The starting design was a 92-residue minibinder against a dimethyladenosine transferase from Actinomycetes.

Target sequence: MTPADHAVIAGRTVTASTVVAAPAAEVFALLADPHRHHEFDGSGTVRAAVTGPDRLGPGDRFSMSMRIGMPYRVTNSVVEFEQDRRIAWCHFAKAIWRYELDPVDGGTRVTETFDYGGSRFARGMELMKFPQGNAKSIRDTLRRLVTIFGAPA

Starting binder sequence: GLSKEEARRFAEQAIRSLDAQIESLRERRAQGEDPDETFKELMGDAMKQMQRAAEEVGDAYEDLVDRVMSQFFKKVAKFKAESGSDIVFTLR

The binder's helix 2 lay along target I68, M70, Y72 and F92, while helix 3 covered target R120, F121, M128 and F130. Its C-terminal tail packed on target F130 and ended in R92, which formed salt bridges with target D41 and E112. All structures and binding effects here are computed estimates that experiments would have to confirm.

## Candidate 1: M43E and V88R

Binder M43 packed against target I68 and F130, and V88 against target Q132. Introduced into the starting design, M43E and V88R produced a large predicted loss in binding. No reliable pose emerged, so the mutations were dropped. Burying glutamate among hydrophobic side chains was a plausible cause, though neither mutation was tested alone.

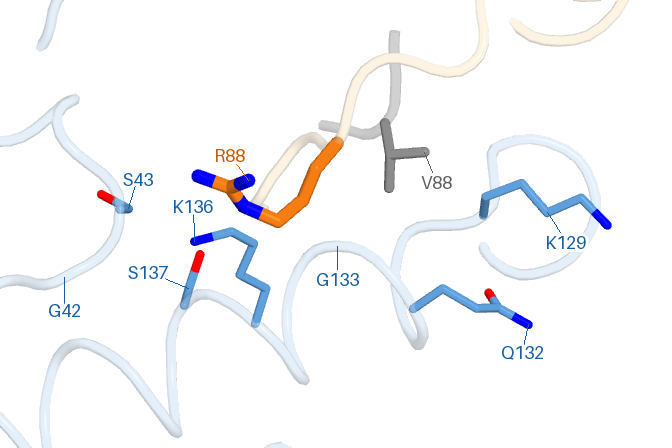
V88R near target K129, Q132 and G133, with the old side chain gray, the new one orange and target residues blue. These views use one predicted model apiece and draw its polar contacts as dashes; only those that persist from model to model count as bonds in the text.

## Candidate 2: S70G

Binder S70 only grazed target F121. S70G was expected to leave affinity intact and was not kept. Glycine stayed marginal to F121, and binder F89 lost its contact with target F130. The serine apparently contributed little.

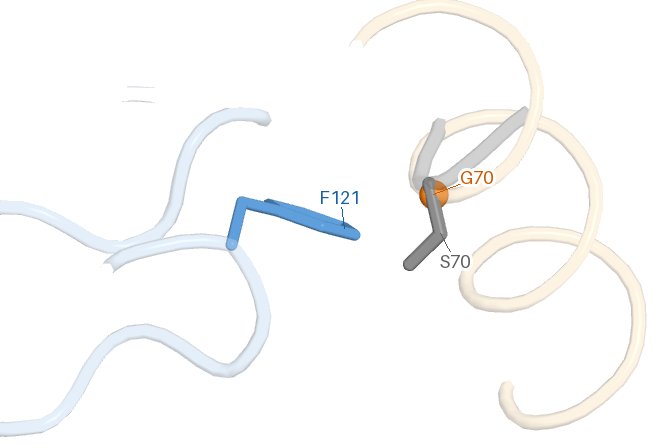
S70G beside target F121.

## Candidate 3: D63E

Binder D63 had a glancing contact with target R120. With D63E, the modelled complex stayed about as strong, and the starting design remained the current lead. Glutamate found no lasting partner, although binder G44 gained a backbone hydrogen bond to target I68. Position 63 seemed peripheral.

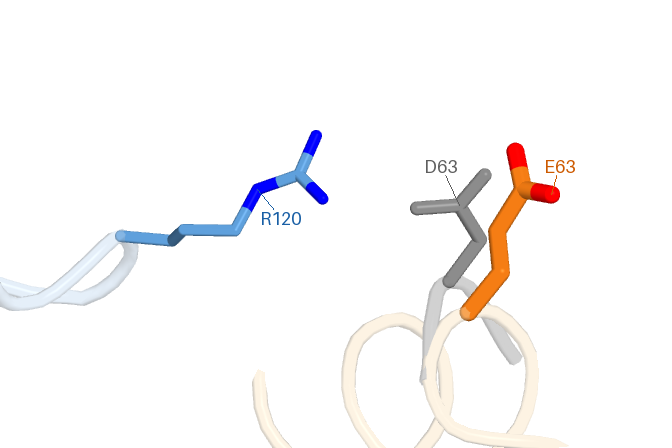
D63E near target R120.

## Candidate 4: A77T and L91M

Binder A77 rested on target M128. Binder L91 packed against target H91, M125 and F130, with backbone hydrogen bonds to W97 and N134. When the binder took on A77T and L91M, its predicted affinity held steady, and neither was adopted.

Threonine lay against target L127 instead. Methionine packed on target I68 and F130 and kept only the N134 bond. Elsewhere, binder R92 gained target S43 while binder M43 lost target I68. These exchanges may have balanced out.

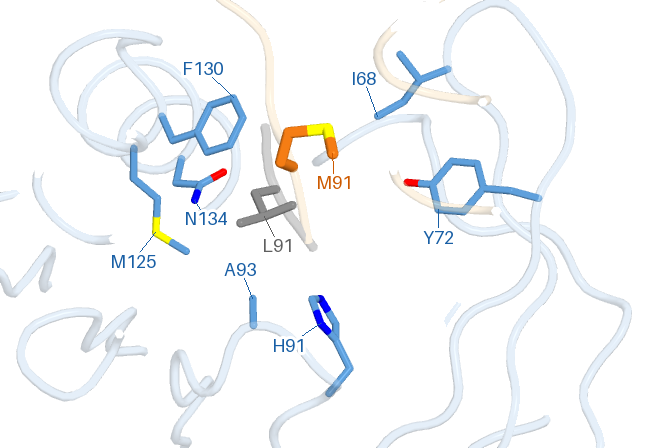
L91M among target I68, H91, M125, F130 and N134.

## Candidate 5: V88P and F89M

In the tail, binder V88 touched target Q132 and F89 packed against target I68 and F130. The predicted effect of V88P and F89M was stronger binding, and this candidate became the current lead.

Proline merely brushed target K129, Q132 and G133, methionine retained both of phenylalanine's partners, and binder D45 gained contact with target M70. Proline may have stiffened the tail, or flexible methionine may have fitted better; their contributions were not separated.

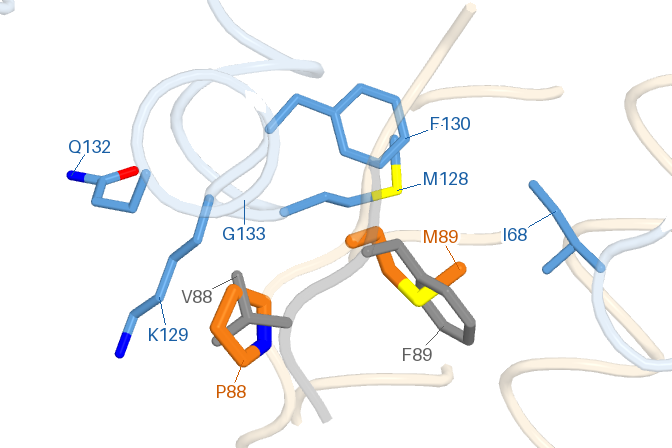
F89M and V88P near target I68, K129, F130 and Q132.

## Candidate 6: Q51G and A77V

Binder Q51 packed on target V74 and F92 and hydrogen-bonded to the T75 backbone. In the current lead, binder A77 scarcely reached target L127 and M128. Together, Q51G and A77V produced no net change in predicted binding and were set aside.

Glycine kept only a faint contact with target F92, but valine packed on target L127 and M128, and binder E55 hydrogen-bonded to target T75. These gains perhaps offset the missing glutamine.

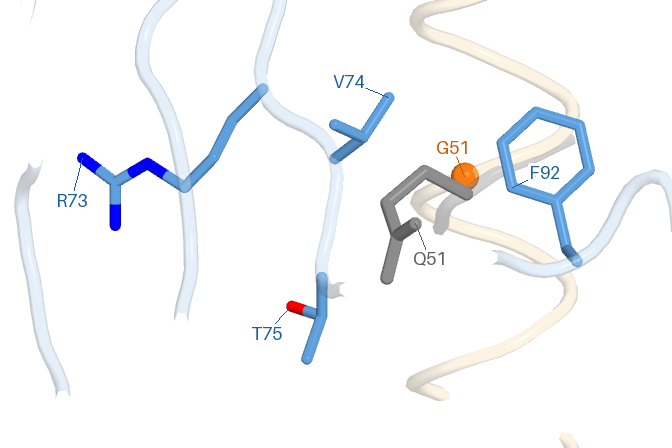
Q51G beside target V74, T75 and F92.

## Candidate 7: L91M

Binder L91 still packed against target H91, M125 and F130 and bonded through its backbone to W97 and N134. L91M alone was expected to preserve affinity, leaving the current lead in place. Methionine retained just the F130 packing and the N134 bond, suggesting that these were the contacts that mattered most here.

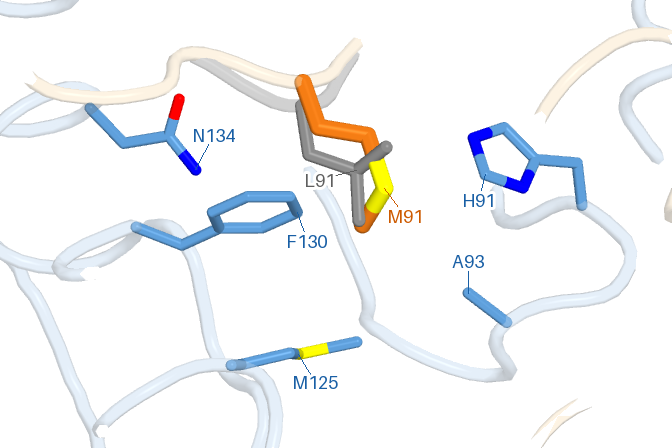
L91M near target H91, M125, F130 and N134.

## Candidate 8: M47L

Binder M47 lay against the aromatic rings of target Y72 and F92. Owing to M47L, the modelled complex weakened, and methionine was retained.

Leucine touched the same rings, but binder Q51 lost its bond to target T75, and binder D45 and L91 lost target M70 and M125, respectively. Binder E41 and Q51 picked up target M70 and R73. In this background, the branched side chain may have shifted how helix 2 sat.

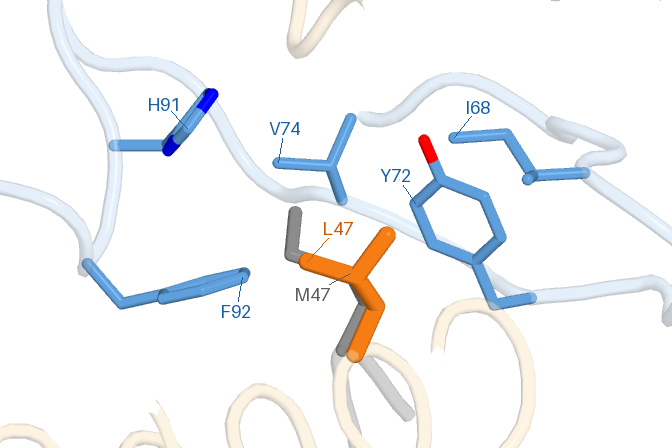
M47L against target Y72 and F92.

## Candidate 9: M69I

Binder M69, on helix 3, packed against target F92 and F121. With M69I, predicted affinity rose, making this the current lead. Isoleucine kept both partners, and binder F73 gained packing on target F130. The shorter, more rigid hydrophobe possibly let the helix settle more snugly on these rings.

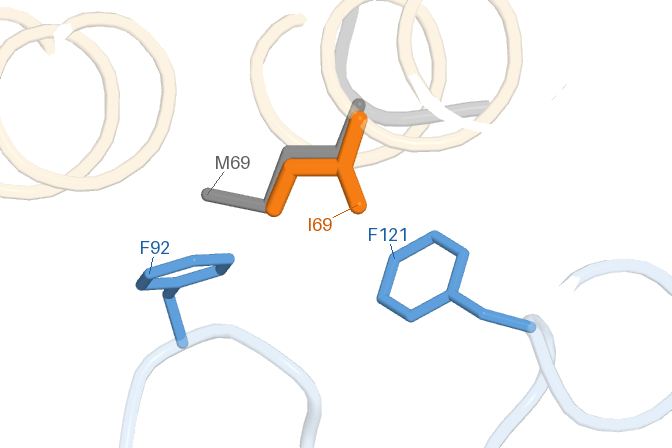
M69I beside target F92 and F121.

## Candidate 10: G44I

Binder G44 made only light contact with target I68, M70 and Y72. The predicted effect of G44I was weaker binding, so glycine stayed. Isoleucine packed on all of them and binder E55 bonded to target T75, but binder M43 lost target I68 and D45 lost target M70. The added bulk probably propped helix 2 away from this loop.

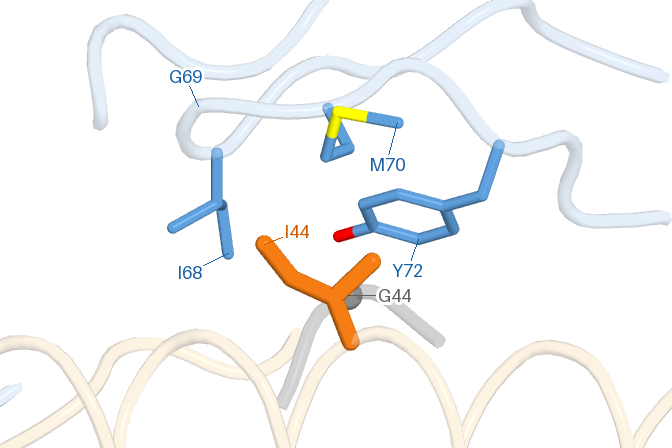
G44I facing target I68, G69, M70 and Y72.

## Candidate 11: I87A

Binder I87, in the tail, had no persistent target contact. Introduced into the current lead, I87A made no net difference to computed binding and was not kept. Alanine was equally detached, consistent with a position outside the interface, although binder F73 gained contact with target M128.

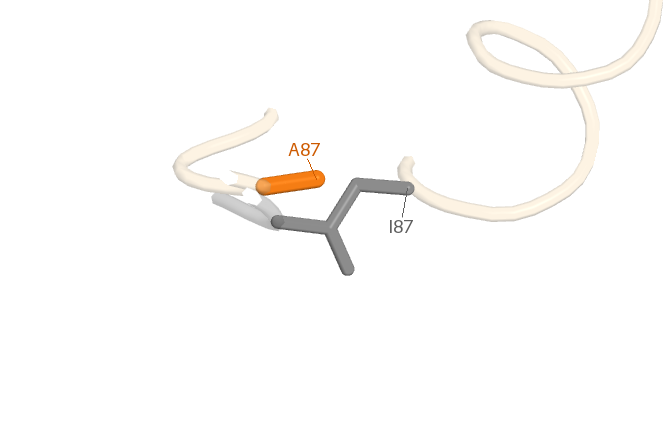
I87A, with no target residue close enough to be drawn.

## Candidate 12: L18F

Binder L18, on helix 1, also lay clear of the target. L18F was expected to leave affinity unchanged, and the current lead stood. Phenylalanine did not engage the target either. Binder M43 lost target M128 and F73 lost target M125, apparently at little cost.

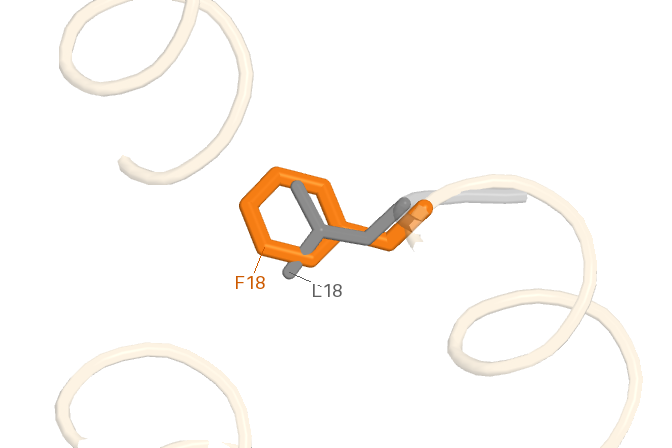
L18F, with no target residue near enough to show.

## Candidate 13: M43L, K48Q, A77V and L91M

Binder M43 packed on target I68, M128 and F130, K48 on target Y72, and A77 on target M128. Binder L91 held the contacts described for candidate 7. Owing to M43L, K48Q, A77V and L91M, the modelled complex strengthened, and all were carried into the current lead.

Leucine kept target I68 and F130. Glutamine kept target Y72 and added a hydrogen bond to the R73 backbone, while valine spanned target L127 and M128. Methionine packed on target M125 and F130 and retained the N134 bond, and binder P88 settled onto target Q132. The new bond and fuller packing at 77 plausibly helped, but no single mutation could be credited, and L91M alone had earlier been neutral.

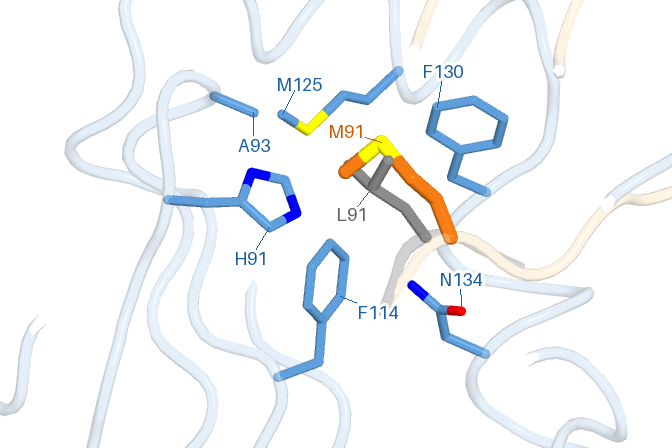
L91M among target H91, F114, M125, F130 and N134.

## Candidate 14: K40P, E41N, D63K and V77I

Binder K40 packed on target I68, and E41 skimmed target I68, G69 and M70. Binder D63 grazed target R120, while V77 covered target L127 and M128. With K40P, E41N, D63K and V77I, predicted affinity fell, and the set was discarded.

Proline kept target I68, asparagine packed on target G69 and M70, and isoleucine additionally reached target G124. Lysine had no stable partner, and binder D66 lost its packing on target R120. Proline may have distorted helix 2, or lysine may have repelled R120, but the cause was not isolated.

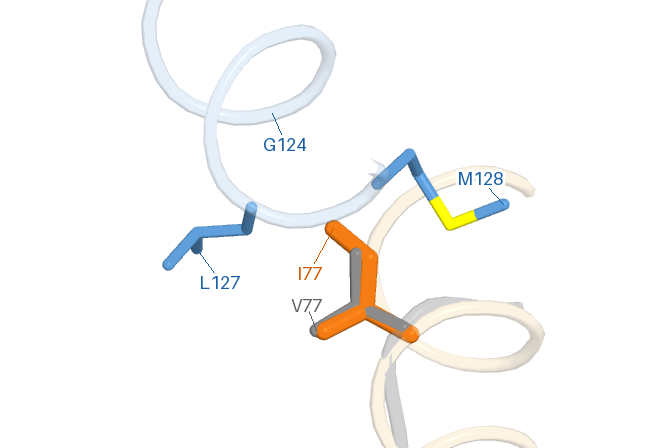
V77I against target G124, L127 and M128.

## Candidate 15: M47L

Binder M47 still packed against target Y72 and F92. This time, the predicted effect of M47L was neither stronger nor weaker binding, and it was not adopted. Leucine kept both contacts without the surrounding losses seen in candidate 8, suggesting that the intervening mutations had made the site more tolerant.

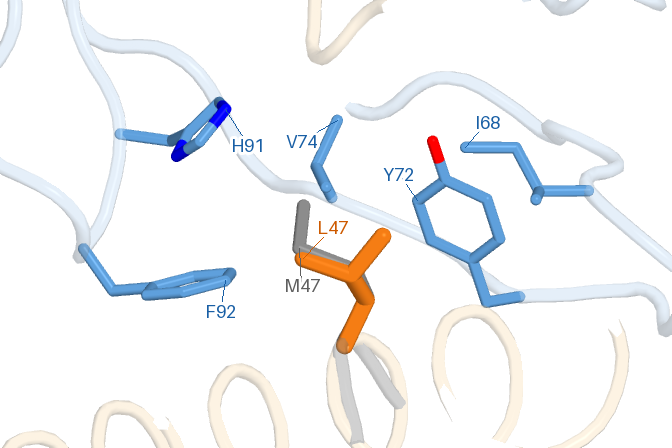
M47L near target Y72, V74 and F92.

## The final design and what the target favors

The best design was candidate 13, carrying M43L, K48Q, M69I, A77V, V88P, F89M and L91M. Its interface was modelled with confidence, and it was predicted to bind far better than the start.

Final binder sequence: GLSKEEARRFAEQAIRSLDAQIESLRERRAQGEDPDETFKELLGDAMQQMQRAAEEVGDAYEDLVDRVISQFFKKVVKFKAESGSDIPMTMR

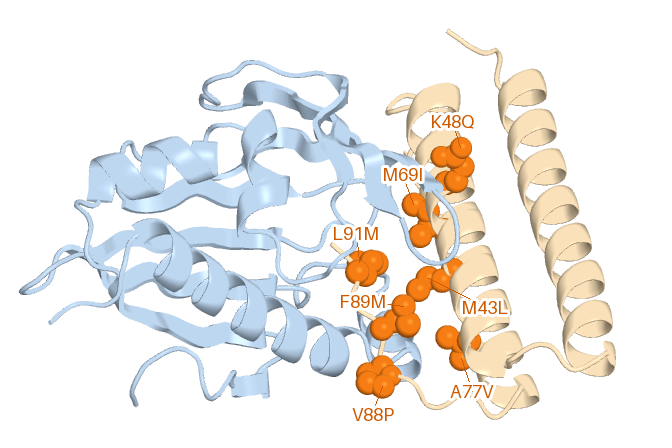
The final complex, with the target pale blue, the binder pale orange and side chains that differ from the start as orange spheres.

The predictions favored hydrophobic coverage of the target's nonpolar surface. Binder L43, M89 and M91 gathered on target F130, while M47, M50 and I69 covered target F92. Binder F73 lay on target F121 and F130, and F39, V76 and V77 met target M128. Isoleucine was preferred to methionine at 69, methionine was the safer choice at 47, and either leucine or methionine served at 91.

Polar residues secured the edges, though most were never varied. Binder Q48 and Q51 bonded to the backbone of target R73 and T75, and binder T90 to target N134 and S137. Binder D66 and D86 paired with target R120 and K129, and binder R92 with target D41 and E112.

The predictions argued against bulk at binder position 44. Less certainly, since these came in combinations, they discouraged charge at 43 or 88, proline at 40 and a positive residue at 63.